# Reshaping a nanobody against a Uma2 family endonuclease

The target was a Uma2 family endonuclease from Accumulibacter sp., possibly a single domain of the protein.

Target sequence: MPRDGRGDDFVDRFAECLGSGPSASYMVRVQNPIVLDERSEPQPDIALVKRANYADRHPTPADVLLIVEVSDTTLDYDRDVKFALYARHGIPEVWLCDVKAGELAVFREPIEGQYRLMHKPTTSETVAPLWVPVVRVAVADVLA

Starting nanobody: EVQLVESGGGLVQAGGSLRLSCVASGITISNKYLAWYRQPPGNERDWVATIRRDFALYADSVKGRFTVSRDNAKNTLYLQMNSLEPEDTATYYCWDIRSNIWGQGTLVTVSS

Folding the sequences together gives this model.
Amino acid sequence: MPRDGRGDDFVDRFAECLGSGPSASYMVRVQNPIVLDERSEPQPDIALVKRANYADRHPTPADVLLIVEVSDTTLDYDRDVKFALYARHGIPEVWLCDVKAGELAVFREPIEGQYRLMHKPTTSETVAPLWVPVVRVAVADVLA
Amino acid sequence: EVQLVESGGGLVQAGGSLRLSCVASGITISNKYLAWYRQPPGNERDWVATIRRDFALYADSVKGRFTVSRDNAKNTLYLQMNSLEPEDTATYYCWDIRSNIWGQGTLVTVSS
Repeated sequence: MPRDGRGDDFVDRFAECLGSGPSASYMVRVQNPIVLDERSEPQPDIALVKRANYADRHPTPADVLLIVEVSDTTLDYDRDVKFALYARHGIPEVWLCDVKAGELAVFREPIEGQYRLMHKPTTSETVAPLWVPVVRVAVADVLA
Repeated sequence: EVQLVESGGGLVQAGGSLRLSCVASGITISNKYLAWYRQPPGNERDWVATIRRDFALYADSVKGRFTVSRDNAKNTLYLQMNSLEPEDTATYYCWDIRSNIWGQGTLVTVSS
């Protein structure tokens, strides 16, 4: 079963849903780098960032409002490393879409390299980023 | 007990300005995600802005006219509304997003 097509489709769905909000205030970046420090330049599947000119620089943690990661592997080491880096640098909120499990997990409160809050909304629920609560994402729409 | 109390609403002519206050008690607002919402008569609540620390995001309809600020020493969130239009008529609420605590609202009426 081709994993890549399904993962790309989830990324497209998140980009569409999250891009429907107030365009004057933030931008949706798809698989573009962010710079956490001199040695860390991950490429999240989706990042919501403050609207600014990024032609000469990549976004930094202060620019990032939300990260969404879409994963279809059972081996989570690279993801665990990324999440620790995101939390260490104060990225306020990370969403993890687990394609195999058909689940969405929302991580918040980055403290000492860990997210202190995690919850998994059900498919009947909606979820919204802390920064843009008007952007309501129906879990069923992004996990279908 | 966490409470948010809005004040400063009233009647204002189109083109005018008004500043709303939201005084928080039972929480310290300095690192909280706080929002302004408004509910036009007969309609659902609409998002106006979100602020955390010294940065704010705005709905497209108010950007450039409204400014959110806060005074951490007074534990107070402000909404400065300039160039008001009749469409801005609504009850304005502040909201602590994480605790899901809303204020009681303050009515703003903008007459032509």

The site consisted mainly of two target loops, Pro22 to Ser25 and the hydrophobic stretch Leu130 to Val134, with Lys50 and Leu65 on strands and Glu109 on another loop. Residues are numbered sequentially along each chain, not by an antibody scheme.

All structures and binding effects described here were computed, not measured. Each round modified the template, meaning the best design up to that point.

## The CDRs around target Leu130 and Trp131

In round 1, Y33F/R52K/L57M was predicted to destabilize the complex severely. The nanobody's Tyr33 in CDR1 and Arg52 and Leu57 in CDR2 had all rested against target Trp131. The variant had no reliable binding pose, perhaps because three neighbors of one indole ring changed together.

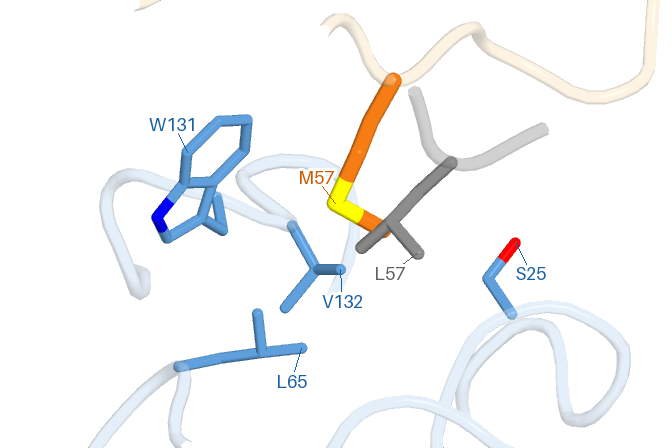
L57M near target Ser25, Leu65, Trp131 and Val132, with the old side chain gray, the new one orange and target residues blue. In every panel, a dashed line is a polar contact in that particular model; the discussion ignores those that don't recur across predictions.

Round 2, S30E/F55Y/R98T, improved predicted binding and became the template. In CDR2, Tyr55 lay against target Lys50 and Trp131 as phenylalanine had, while CDR1 position 30 made no persistent contact either way. In CDR3, Thr98 gave up arginine's salt bridge to target Glu109 and its packing with Leu130. The bridge was evidently dispensable, but the contacts did not explain the gain.

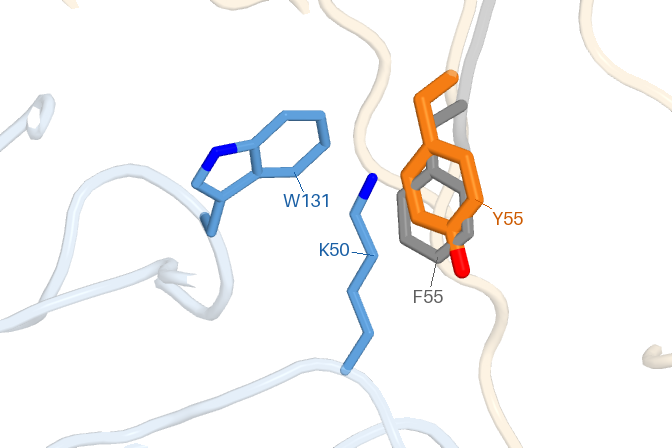
F55Y beside target Lys50 and Trp131.

The calculation strongly disfavored K32H/L57A/T98S in round 3, and no credible pose emerged. Nanobody Lys32 and Thr98 had offered little contact, whereas Leu57 had packed against target Ser25 and Trp131. Shortening it to alanine was the likeliest cause, since that would remove nonpolar surface from the interface.

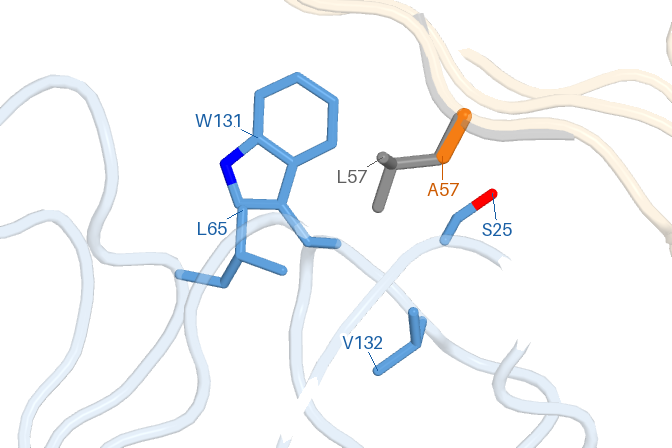
L57A, overlaid on the template's pose, near target Ser25, Leu65 and Trp131.

Round 4 introduced Y33T/R52N/Y55V, which was expected to hurt badly. Three large nanobody side chains touching target Trp131 became smaller, and the model could no longer place the nanobody with confidence. Together, the replacements probably covered too little of the indole.

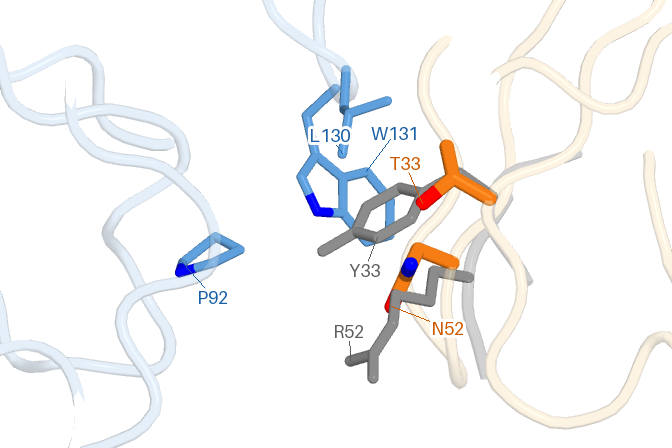
Y33T/R52N near target Pro92, Leu130 and Trp131.

R52H/R53K, in round 5, was predicted to stabilize the complex and was carried forward. Nanobody His52 kept arginine's contact with target Trp131, while position 53 had no lasting contact before or after. A compact ring may suit the indole better than a long, flexible cation, although the two substitutions were not tested separately.

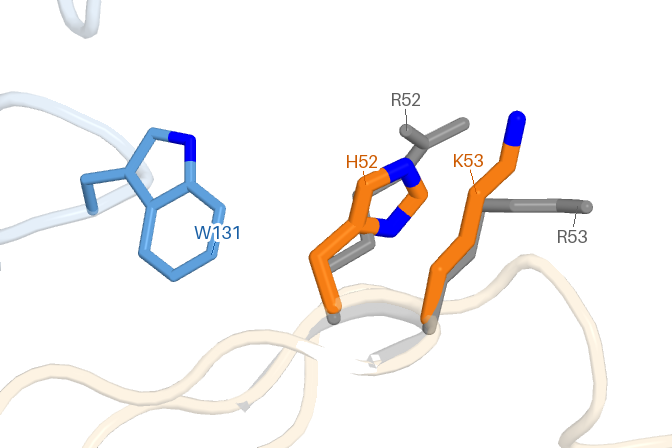
R52H/R53K with target Trp131.

With H52D/Y55R in round 6, predicted binding fell sharply and the pose became uncertain. Both substitutions exchanged a nanobody ring touching target Trp131 for a charged group. Aspartate is a poor partner for a nonpolar surface, and Arg55 may have been repelled by target Lys50.

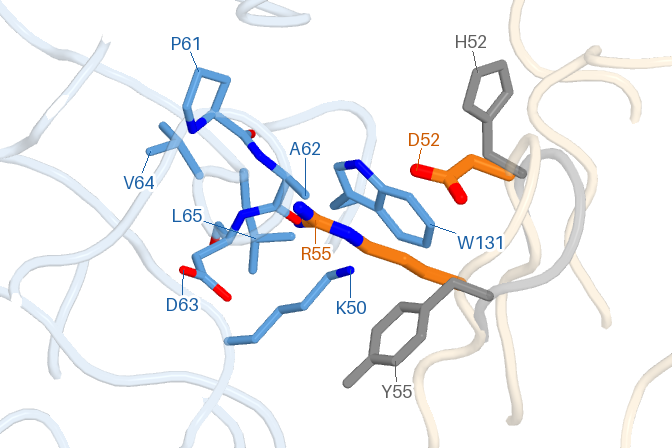
H52D/Y55R, overlaid on the template's pose, near target Lys50, Leu65 and Trp131.

Round 7, Y33F/I51A/Y55N, was favored by the calculation and supplied the next template. Nanobody Phe33 retained target Leu130 and Trp131 and added Pro92, a nonpolar setting suited to a ring without a hydroxyl. Asn55 kept tyrosine's packing partners and gained a hydrogen bond to target Lys50. CDR2 position 51 only grazed Trp131 in either form. No single substitution could be credited.

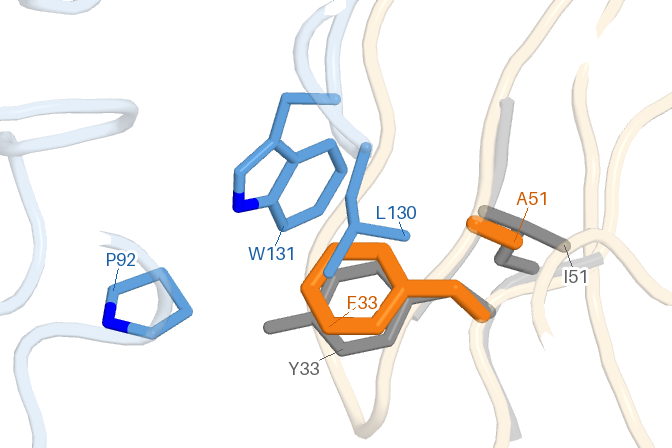
Y33F/I51A near target Pro92, Leu130 and Trp131.

## CDR2 and the target's backbone

In round 8, T50A/N55Y/Y58S greatly reduced predicted binding, leaving no dependable pose. Nanobody Thr50 had both packed against target Trp131 and hydrogen-bonded to its backbone, a bond that alanine's side chain cannot make. That loss was a plausible cause, because Tyr55 had been accepted earlier and Tyr58 had bonded to target Ser25 through its own main chain.

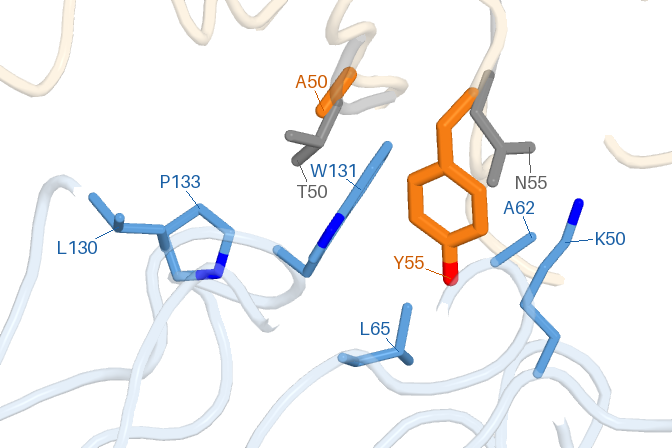
T50A/N55Y, overlaid on the template's pose, near target Lys50, Leu130, Trp131 and Pro133.

Predicted binding was essentially unchanged by A51I/N55Y in round 9, so the template stayed. Nanobody Ile51 remained marginal, Tyr55 kept the packing but lost the hydrogen bond to target Lys50, and framework Asp60 stopped packing against target Ala24. This variant retained only Phe33 from round 7, suggesting that Y33F had supplied much of that gain. It also shifted suspicion in round 8 toward the other two substitutions.

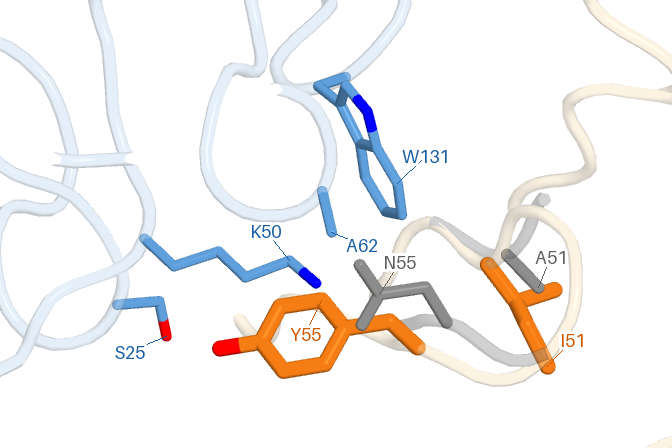
A51I/N55Y near target Ser25, Lys50, Ala62 and Trp131.

Round 10, F33Y/A51I/A56P, was strongly disfavored by the calculation. Nanobody Tyr33 lost target Pro92, Ile51 still brushed Trp131, and Pro56 in CDR2 gave up alanine's faint contact with Lys50. Elsewhere, nanobody Ile97 moved from target Leu130 to Pro133, and Tyr37 lost Pro133. Proline's restricted backbone may have distorted CDR2, adding to any cost of restoring the tyrosine.

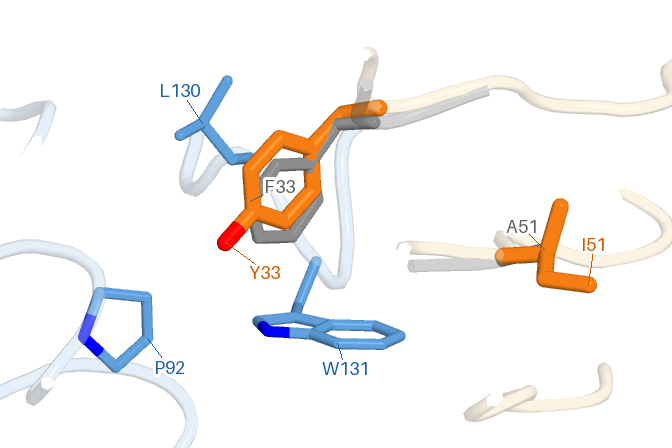
F33Y/A51I near target Pro92, Leu130 and Trp131.

## Contacts with target Trp131 and Pro133

Round 11 brought T50I/W95S and a large predicted destabilization, with no trustworthy pose. Isoleucine lacked the hydroxyl with which nanobody Thr50 could bond to the backbone of target Trp131. Serine removed the broad ring that Trp95, in CDR3, had laid against target Pro133. Either loss might have sufficed.

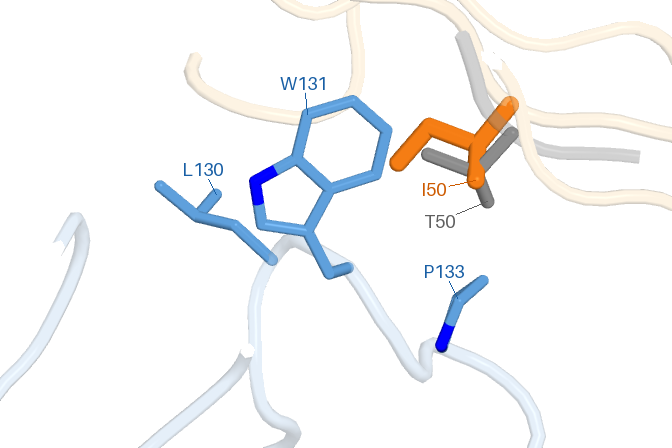
T50I near target Leu130, Trp131 and Pro133.

A56P/W95K/T98S, in round 12, was expected to hurt severely, and its pose was unresolved. Nanobody Ala56 and Thr98 had made only glancing contacts. Lys95, however, replaced the aromatic partner of target Pro133 with a flexible, charged chain, and Pro56 may again have strained CDR2.

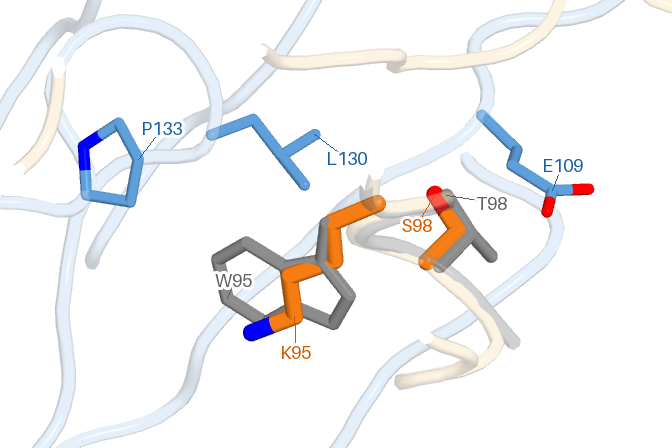
W95K/T98S, overlaid on the template's pose, near target Glu109, Leu130 and Pro133.

## The rim from target Ser25 to Glu109

In round 13, F33Y/L57I/T98L left predicted binding about level and was not adopted. Nanobody Tyr33 again lost target Pro92, and Ile57 kept Trp131 but lost Leu65. Leu98 packed against target Glu109 and Leu130, which threonine had hardly reached, possibly offsetting those losses. The tolerance of Tyr33 here made Pro56 the stronger suspect in round 10.

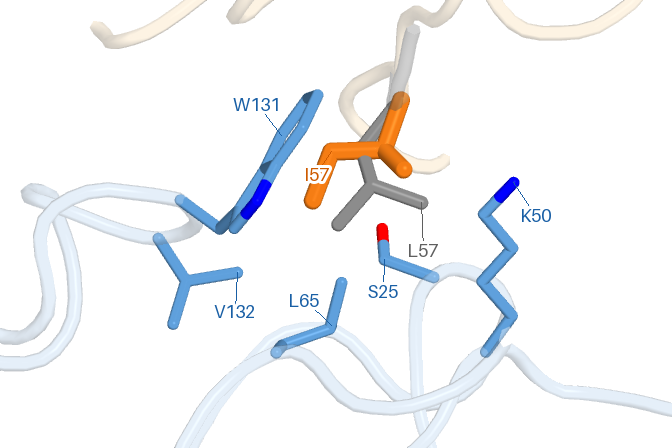
L57I near target Ser25, Lys50, Leu65 and Trp131.

Round 14, F33L/N55R/L57M, was predicted to destabilize the complex greatly and gave no convincing pose. On the nanobody, Leu33 removed the ring serving target Pro92, Leu130 and Trp131, while Arg55 put a positive charge where asparagine had bonded to target Lys50. Met57 replaced the branched partner of Leu65 and Trp131 with a more flexible one. Their individual costs could not be separated.

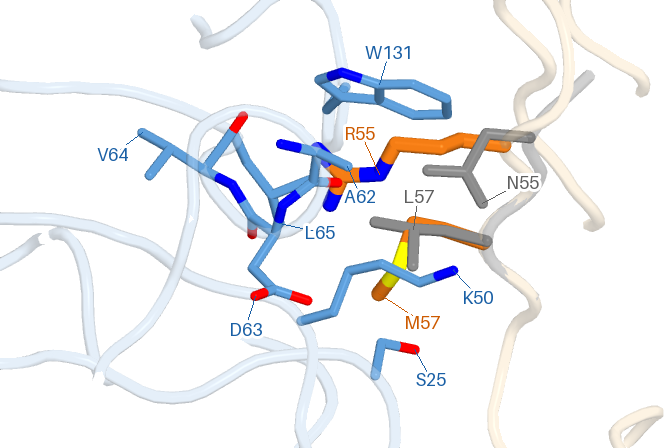
N55R/L57M, overlaid on the template's pose, near target Ser25, Lys50, Leu65 and Trp131.

The calculation was indifferent to Y58V/T98V in round 15, and the template was kept. Nanobody Val58 preserved the main-chain hydrogen bond to target Ser25, which requires no ring. Val98 only skimmed target Leu130 and no longer reached Glu109, while framework Lys63 gained packing against target Ala24.

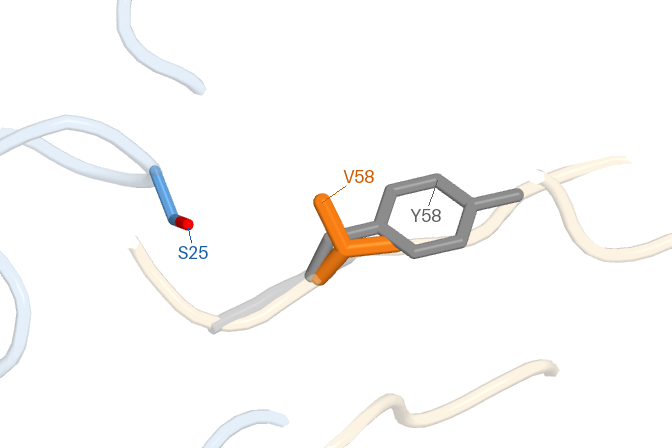
Y58V beside target Ser25.

In round 16, F33S/Y58Q/T98Y reduced predicted binding markedly, and no reliable pose was found. Serine at nanobody position 33 probably left target Pro92, Leu130 and Trp131 poorly covered. Gln58 could in principle have kept the backbone bond to Ser25, though bulky Tyr98 may have crowded Glu109 and Leu130.

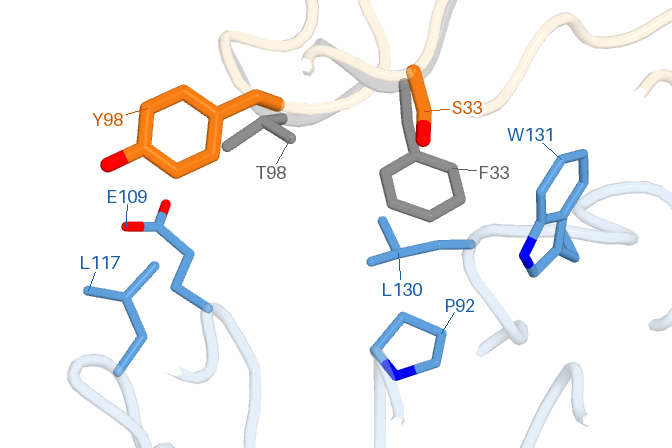
F33S/T98Y, overlaid on the template's pose, near target Pro92, Glu109, Leu130 and Trp131.

## The whole interface

The best design was the round 7 template, carrying S30E/Y33F/I51A/R52H/R53K/F55N/R98T relative to the start. Its predicted binding was much improved, and its interface was modelled with confidence.

Final nanobody: EVQLVESGGGLVQAGGSLRLSCVASGITIENKFLAWYRQPPGNERDWVATAHKDNALYADSVKGRFTVSRDNAKNTLYLQMNSLEPEDTATYYCWDITSNIWGQGTLVTVSS

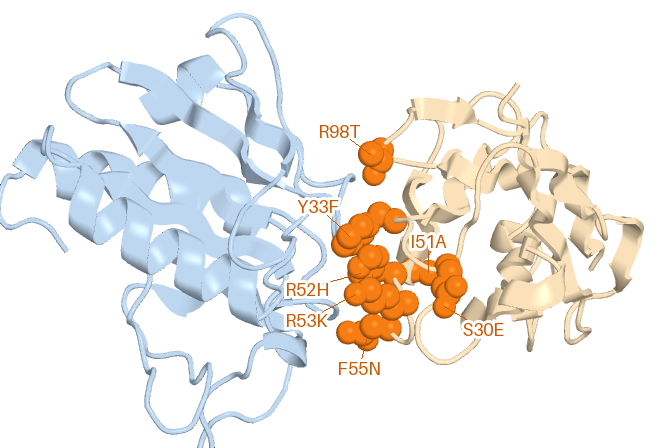
The final complex, with the target pale blue, the nanobody pale orange and side chains that differ from the start as orange spheres.

The predictions favored enclosing target Trp131. On the nanobody, that meant an aromatic ring at 33, preferably phenylalanine, a small hydrogen-bonding threonine at 50, histidine at 52 and a branched hydrophobic residue at 57. Position 55 accepted asparagine or an aromatic ring beside target Lys50.

Nanobody Trp95, Tyr37 and Trp47 supplied aromatic cover for target Pro133, and Ile97 met Leu130. Asp60, Lys63 and the main chain of residue 58 hydrogen-bonded to the target's Ser23 to Ser25 segment. Of these positions, only 58 and 95 were varied. Positions 51, 58 and 98 allowed some latitude, and no salt bridge to target Glu109 was needed.

The calculations argued against stripping large side chains from around Trp131, replacing nanobody Thr50 or Trp95, and introducing Asp52, Arg55, Pro56 or Met57. Each warning came from combined substitutions, so the blame on any one remained an inference.